Engineer: The target is uridine kinase from Alphaproteobacteria: MSLATHQANVTAVVELIKRRAQAGERMIVAIAGPPASGKTTLAEAVVERLNTVGSSGEPRRAAVLPMDGFHLDNETLQARGLLARKGAVETFDANGFCAAIRTIVEEGGAQHMPGFDRDEDRVIPNQIHIAEEAQVIVTEGNYLLLDQSPWRELRPMFTASVFVKAPIEVLRVRLLERWLDQNLSQQEAQKRVANNDLPNALHVLSRSVDADLFVEHEVHDDLVEVG

The starting design is an 89-residue minibinder: GSTTINLKGKEIEVPDAIIRAIFFIFDMVFSEIEDDEEALEEILEYLLPYLPVLLGDDEENVEDYIEDFKDYIKENWEELKRRYREWRR

Backbone model:
């Protein structure tokens, strides 16, 4: 993604947040999109912008809550025959995620939420800290706008929603690169993308409801890089 | 763009994005397998995870459609290969 496009996307999301803000009310802002669309990078940059240019002396006014920490654990996935499908909609604790969002909105205060360790491929309890003073919670994940229970229950709790669009060809290349970076052969990387990553991406693209704001993941140098 | 297919009386819209993913699978399989019958069997296995996406709100009944989906691919195999070759340029 070019720096100019990335900055424009961050600015657009921040402006949406400012338009929807109400004093004294905690906001939940959803950033959804298919895997490898750049949701995480966008969410982190939005929170960084909000915490850097905040008018208060409190740099923790915004926080990121990734959906990734709500994966079902590998033991559960194995027992259900779903380990090879990890990342698919049925491999997340959707009810647990909905409950967490509800707690953040209704109870306020500080929270600790599960995170995800990509190197260990497992959930880490209490890795994500949402400060008591946090007013804007940017949550990002593939299925946040899915028109399917229980994910559908999230929408009334979102103050604003963003969908990161990307062409399927861009997603395929980025997903292949991730597997190649983990030292899989070309053939094994293609297999993982075909069997799991692409069906997951297509699920998101076909079954998500419209967001308040669409931003585009631009095609850039990662399509031509190896490695 | 999209293509509409019929499985067991249900009209299913197949968006161009899914058609492109299918052709990626063809590329992958034909790069390793030259035997036509073996390639078909392999491709059928790769396509099964896409069936729930295609069925949309009827995805809970995916098992009812598996055989019809496989039959559709087999019956249209030569046309699918022709479209794939055109897509490759």
């Amino acid at each position: 993604m070019s720096l100019a496009t990335h900055q424009a996307n961050v600015t657009a999301v921040v402006e949406l947040i400012k338009r929807r803000a109400q004093a004294g009310e905690r906001m939940i802002v959803a950033i959804a999109g298919p895997p490898a669309s750049g949701k995480t990078t966008l969410a982190e940059a939005v929170v960084e912008r909000l915490n850097t240019v905040g008018s208060s002396g409190e740099p923790r006014r915004a926080a990121v809550l990734p959906m990734d920490g709500f994966h079902l654990d590998n033991e559960t996935l194995q027992a259900r025959g779903l380990l090879a499908r990890k990342g698919a909609v049925e491999t997340f604790d959707a009810n647990g995620f909905c409950a967490a969002i509800r707690t953040i909105v209704e109870e306020g205060g500080a929270q600790h939420m599960p995170g995800f360790d990509r190197d260990e491929d497992r959930v880490i309890p209490n890795q994500i800290h949402i400060a008591e003073e946090a007013q804007v919670i940017v949550t990002e994940g593939n299925y946040l706008l899915l028109d399917q229970s229980p994910w559908r229950e999230l929408r009334p709790m979102f103050t604003a929603s963003v969908f990161v669009k990307a062409p399927i060809e861009v997603l395929r290349v980025r997903l292949l690169e991730r597997w190649l970076d983990q030292n899989l052969s070309q053939q094994e990387a293609q297999k993982r993308v075909a069997n799991n990553d692409l069906p997951n991406a297509l699920h998101v693209l076909s079954r998500s409801v419209d967001a308040d704001l669409f931003v585009e993941h631009e095609v850039h140098d990662d399509l031509v890089e190896v490695g | 763009g999209s293509t509409t297919i019929n499985l067991k009386g249900k009209e299913i819209e197949v968006p161009d994005a899914i058609i492109r993913a299918i052709f990626f699978i063809f590329d992958m399989v034909f790069s390793e397998i030259e035997d036509d019958e073996e390639a078909l069997e392999e491709i059928l296995e790769y396509l099964l995870p896409y069936l729930p996406v295609l069925l949309g709100d009827d995805e809970e009944n995916v098992e009812d459609y598996i055989e019809d989906f496989k039959d559709y691919i087999k019956e249209n195999w030569e046309e699918l290969k022709r479209r794939y070759r055109e897509w490759r340029r």

How does it sit?

Analyst: Two binder helices lie against a mostly helical site. From helix 1, I18 touches target L202, R20 pairs with target E169, and F24, M28 and E32 run across target R172, L198, A194, Q190 and Q187. From helix 2, Y46, P49, Y50 and V53 follow the target from K191 to H203. The structures, and every gain, loss or lack of effect, are computational estimates rather than measurements.

Engineer: Binder Y50 hydrogen-bonds to the backbone of target A194 and rests against L198, P199 and L202, while D64, in helix 3, has no stable contact. Does Y50F+D64E leave binding intact?

Analyst: No, it is predicted to impair binding, so the starting design remains the current lead. F50 keeps the nonpolar contacts but has no hydroxyl for the hydrogen bond. That is the likelier cause, though D64E comes with it and binder F24 and V53 also lose some packing.

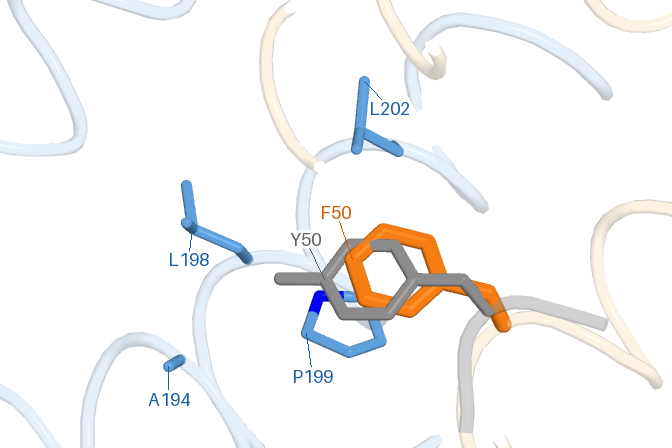
Y50F, with the old side chain in gray, the new one in orange, and target A194, L198, P199 and L202 in blue. Only one of the repeated predictions is pictured each time, with dashes for its possible hydrogen bonds; the text follows the consensus of the predictions, so the two can differ.

Engineer: In helix 1, I18 leans on target L202 and R20 forms a salt bridge with target E169. Characterise the binding outcome of I18H+R20K.

Analyst: Improved binding is predicted, and this candidate becomes the current lead. H18 still meets L202, while K20 keeps the salt bridge and adds packing against target I168 and E169. Lysine's flexible chain may fit more snugly there, but either mutation could be responsible.

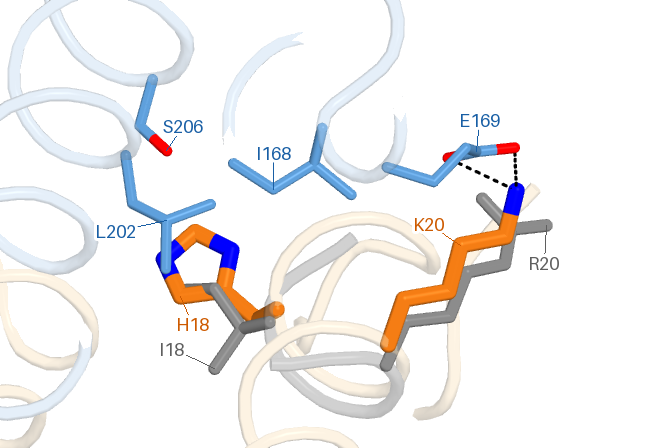
I18H+R20K beside target I168, E169, L202 and S206.

Engineer: Further along that helix, M28 covers target Q190 and A194, and E32 touches target Q187. I'm thinking about M28A+E32T. Worth it?

Analyst: Probably not; binding is predicted to fall sharply. A28 still reaches Q190 but loses A194, and T32 stays against Q187. Shortening both side chains plausibly leaves this end of the interface underfilled, even though binder I25 picks up A194.

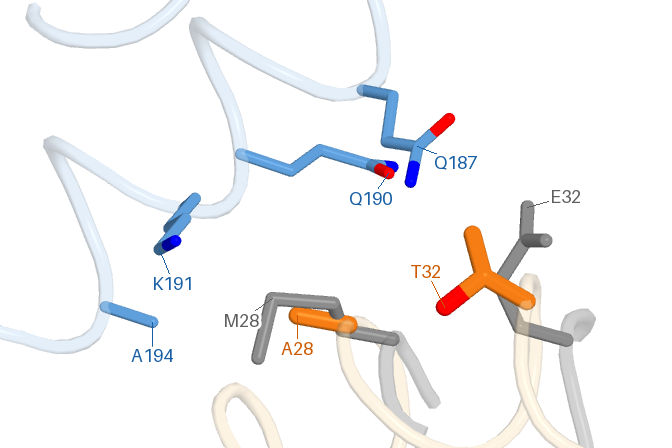
M28A+E32T with target Q187, Q190, K191 and A194.

Engineer: In helix 2, P49 sits on target P199. V53 contacts target L202 and H203, and its backbone hydrogen-bonds to R207. Does the P49F+V53E variant hold on more tightly?

Analyst: Seemingly not; its modelled grip stays similar, so the current lead stands. F49 lies against target N195. E53 hydrogen-bonds to target H203 and S206 and forms a salt bridge with R207. These polar gains may only offset the lost packing on P199 and L202.

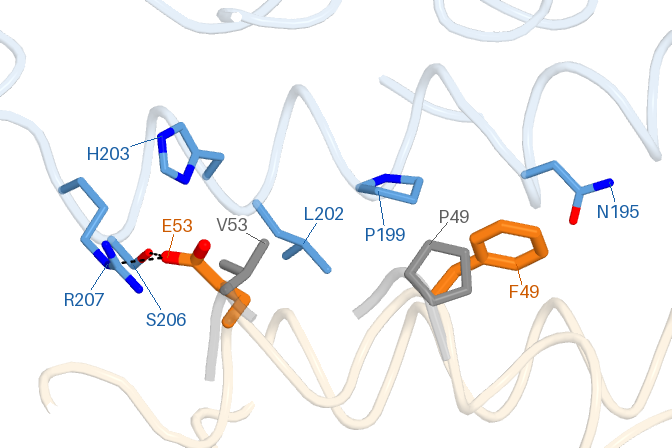
P49F+V53E among target N195, P199, H203, S206 and R207.

Engineer: Binder K20 engages target I168 and E169, and M28 lies over target Q190 and A194. Does K20N+M28W leave binding intact?

Analyst: No, predicted binding is badly impaired. The candidate has no reliable placement, so there are no new contacts to read. Asparagine gives up the charge facing E169, and tryptophan may be too bulky for methionine's space.

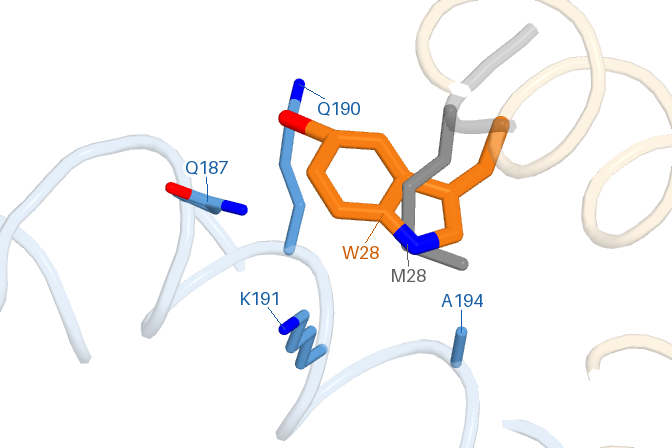
M28W near target Q187, Q190, K191 and A194.

Engineer: Y46, in helix 2, spans target K191, A194 and N195, while V53 meets target L202, H203 and R207. Characterise the outcome of Y46H+V53Q.

Analyst: Impaired binding, by the prediction. H46 hydrogen-bonds to N195 but loses tyrosine's broad packing. Q53 stays against L202 and bonds to the target backbone at P199 and H203. The new hydrogen bonds, which must compete with water, probably don't repay the loss of the larger ring.

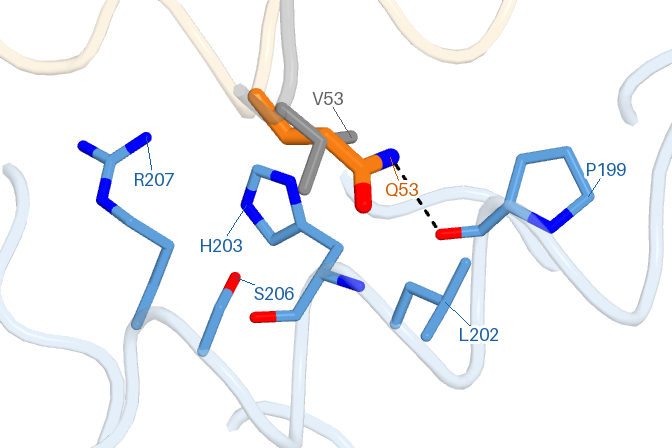
V53Q with target P199, L202, H203 and R207.

Engineer: Binder Y50 bonds to target A194 and shares target L202 with V53. Does the Y50R+V53N variant hold the target more tightly?

Analyst: Seemingly not; its computed grip loosens greatly, and no dependable pose emerges. A charged side chain and a small polar one are presumably poor partners for the nonpolar patch of target L198, P199 and L202.

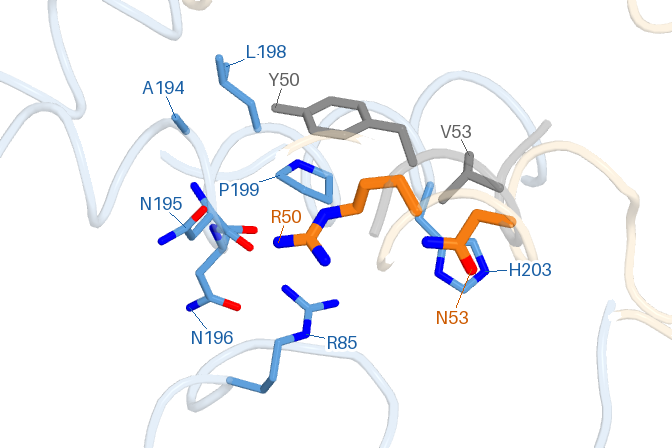
Y50R+V53N laid onto the earlier design's pose, near target A194, L198, P199 and H203.

Engineer: In helix 1, A21 only grazes target L198 and L202, and F24 now rests on target E169 and R172. Is A21S+F24M worth it?

Analyst: Probably not; a steep fall in binding is predicted, with the binder's position left uncertain. Methionine lacks the flat aromatic face, and serine puts a hydroxyl near two leucines. Either could do the damage.

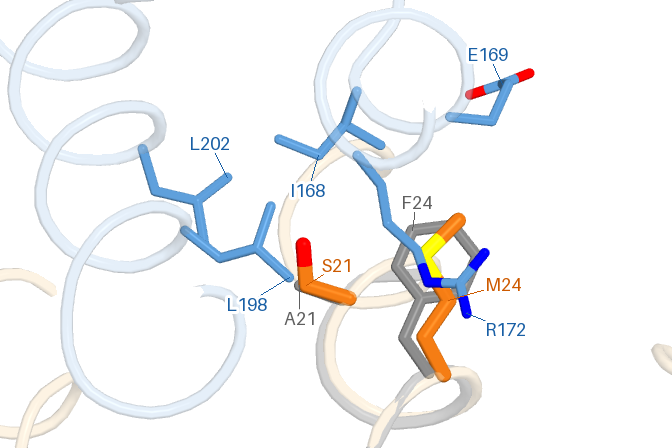
A21S+F24M overlaid on the earlier design's pose, with target E169, R172, L198 and L202.

Engineer: Binder H18 contacts target L202, and D57, in a loop, just brushes target D147 and Q148. Does H18V+D57N leave binding intact?

Analyst: Yes, predicted binding is essentially untouched, and the current lead stays. V18 also reaches L202, and N57 has no lasting contact. Isoleucine, histidine and valine all meet that leucine, which suggests position 18 is tolerant.

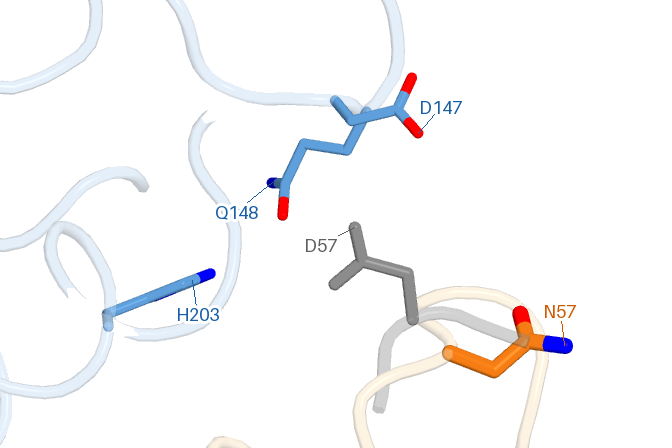
D57N with target D147, Q148 and H203.

Engineer: Back to binder Y50, with its bond to target A194 and its ring against L198, P199 and L202. Characterise the outcome of Y50S alone.

Analyst: Severely impaired binding is predicted, without a trustworthy pose. This time the loss belongs to one position. Serine has a hydroxyl too, but is probably too short to reach the target backbone or cover the nonpolar patch.

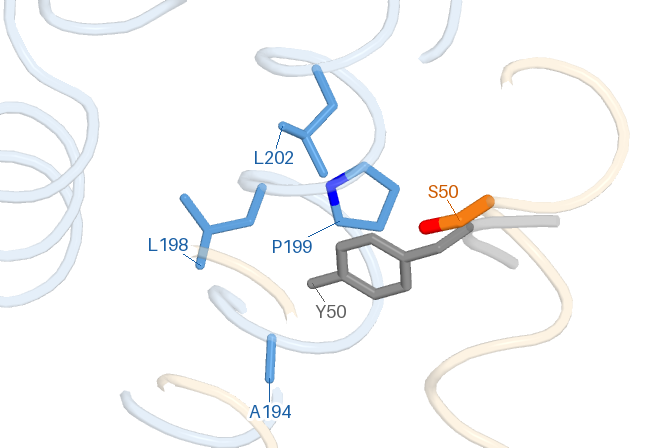
Y50S beside target A194, L198, P199 and L202.

Engineer: Binder K20 lies against target I168 and pairs with E169. The backbone of L54, in helix 2, bonds to target R207. Would K20A+L54I be worth it?

Analyst: Probably not; binding is expected to fall. Neither A20 nor I54 keeps a steady hold on the target. Losing the salt bridge is a natural explanation, but the missing bond to R207 may contribute.

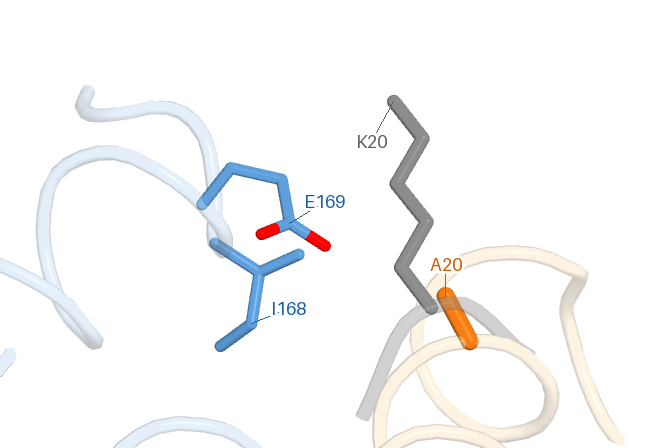
K20A with target I168 and E169.

Engineer: Binder F24 touches target E169 and R172, and Y46 covers target K191, A194 and N195. Does the F24W+Y46F variant hold on more tightly?

Analyst: Seemingly yes, the modelled grip tightens, and this becomes the current lead. W24 keeps both contacts and extends to target I168 and L198, although binder K20 gives up I168. F46 packs as the tyrosine does. The larger indole likely fills more of the space between the target's helices, but neither mutation appears alone.

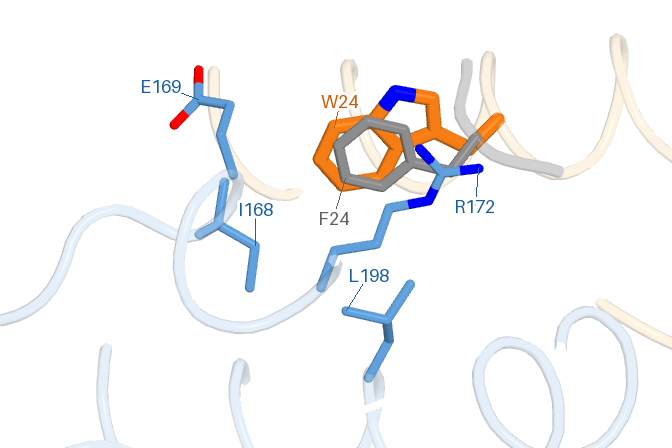
F24W among target I168, E169, R172 and L198.

Engineer: Binder P49 still rests on target P199. Does P49N leave binding intact?

Analyst: Yes, and it is predicted to improve it, so N49 joins the current lead. It hydrogen-bonds to both the backbone and side chain of target N195 and touches target R85. The short amide seems well matched to this polar edge, where proline's side chain can offer no hydrogen bond.

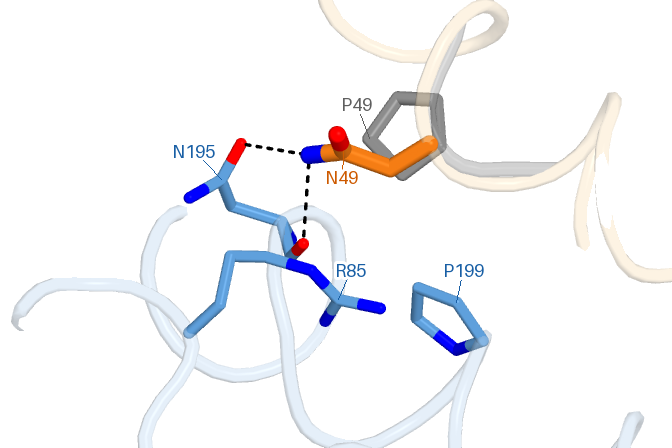
P49N with target R85, N195 and P199.

Engineer: Now binder N49 bonds to target N195, and Y50 to the neighbouring A194. Characterise the outcome of N49G+Y50L.

Analyst: Greatly impaired binding is expected, and the candidate finds no convincing placement. Neither new residue can make those side-chain hydrogen bonds, and glycine may also loosen helix 2.

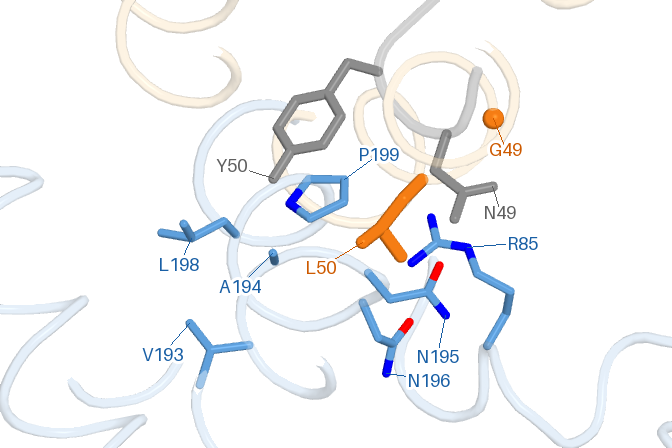
N49G+Y50L placed on the earlier design's pose, near target R85, A194, N195 and L198.

Engineer: Binder N49 meets target R85 and N195, while loop residue G56 hardly reaches target R207. I'm thinking about N49Y+G56D. Worth it?

Analyst: Probably not; predicted binding drops a long way, and the pose shifts. Y49 lands on target R172, and D56 bonds to target Q187 and pairs with K191. Binder W24 loses target L198, and V53 loses target H203. Bulk at 49 seems an incomplete explanation, since the F49 candidate is roughly neutral. The lost N195 bonds and the added charge may both matter.

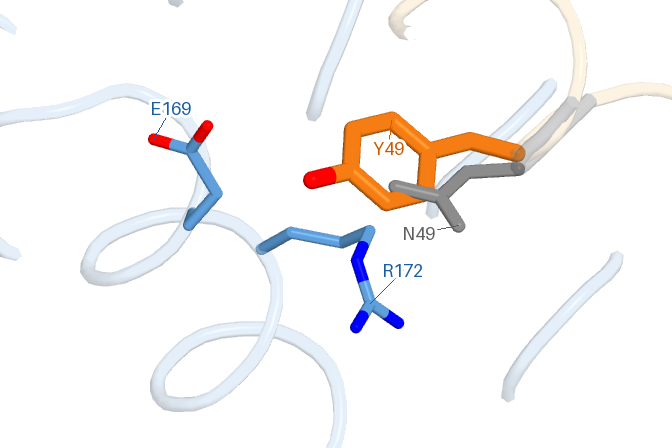
N49Y with target E169 and R172, the old binder laid onto the new pose.

Engineer: Binder W24 nestles among target I168, E169, R172 and L198, and L54 has its backbone bond to target R207. Does the W24Y+L54E variant grip more tightly?

Analyst: Seemingly not; its predicted hold is far weaker, in a different pose. Y24 moves to target L202 and L205, while E54 bonds to target H203 and forms a salt bridge with R207. The smaller ring may anchor less well, or the new charge may favor another arrangement.

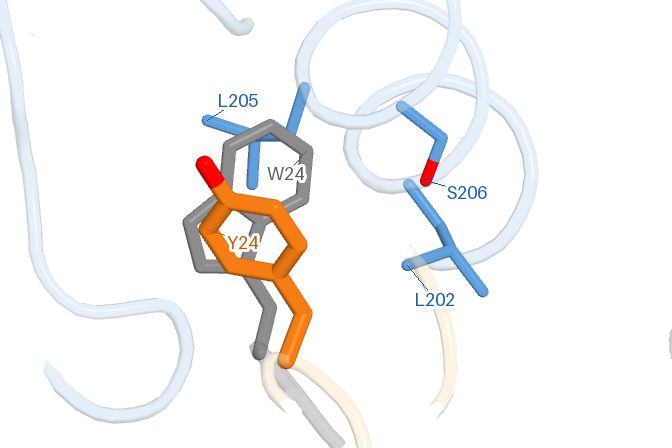
W24Y with target L202, L205 and S206, the old binder overlaid on the new pose.

Engineer: At the end of helix 2, L54 bonds to target R207 through its backbone, and L55 only skims that arginine. Does L54V+L55F leave binding intact?

Analyst: No, computed binding is impaired. V54 keeps the bond and F55 remains marginal, so their own contacts don't explain it. A salt bridge that the current lead makes between binder D57 and target R152 disappears, perhaps because the adjoining loop is disturbed.

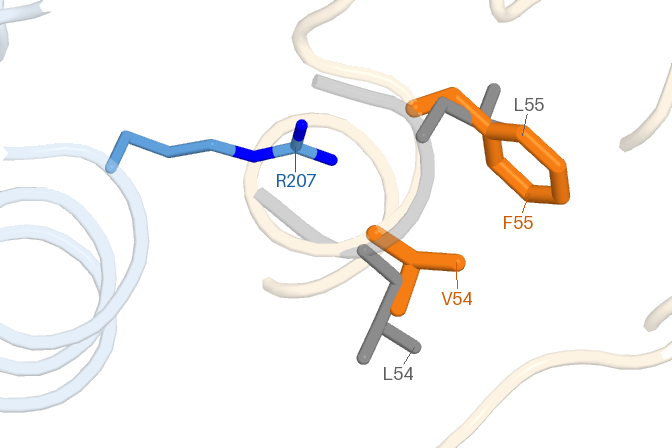
L54V+L55F beside target R207.

Engineer: Which design comes out best overall?

Analyst: The one carrying I18H+R20K+F24W+Y46F+P49N. It is predicted to bind far better than the start, with a confidently modelled interface: GSTTINLKGKEIEVPDAHIKAIFWIFDMVFSEIEDDEEALEEILEFLLNYLPVLLGDDEENVEDYIEDFKDYIKENWEELKRRYREWRR

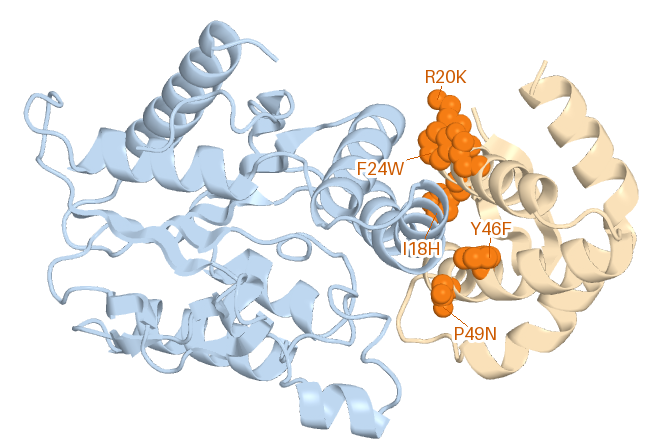
The final complex, with the target in pale blue, the binder in pale orange and the side chains that differ from the start as orange spheres.

Engineer: What does this target want from a binder?

Analyst: The predictions favor an aromatic centre with polar partners around it. Tyrosine at binder position 50 both covers target L198, P199 and L202 and bonds to the backbone of A194, and every candidate replacing it fares worse. Tryptophan at 24, reaching from target I168 to L198, is favored together with phenylalanine at 46, over target K191, A194 and N195.

At the edges, they favor asparagine at 49 for target N195, the only gain traced to a single mutation, and a positive side chain at 20 for target E169. They also support keeping binder M28, E32, L54 and L55, though that evidence comes from paired mutations. Position 18 looks tolerant, and valine suffices at 53.

They argue against shrinking the main packing residues, removing the charge at 20, or giving up nonpolar coverage for extra polar contacts. Several candidates gain hydrogen bonds or salt bridges with no rise in predicted binding, and those that gain them in an altered pose fare much worse.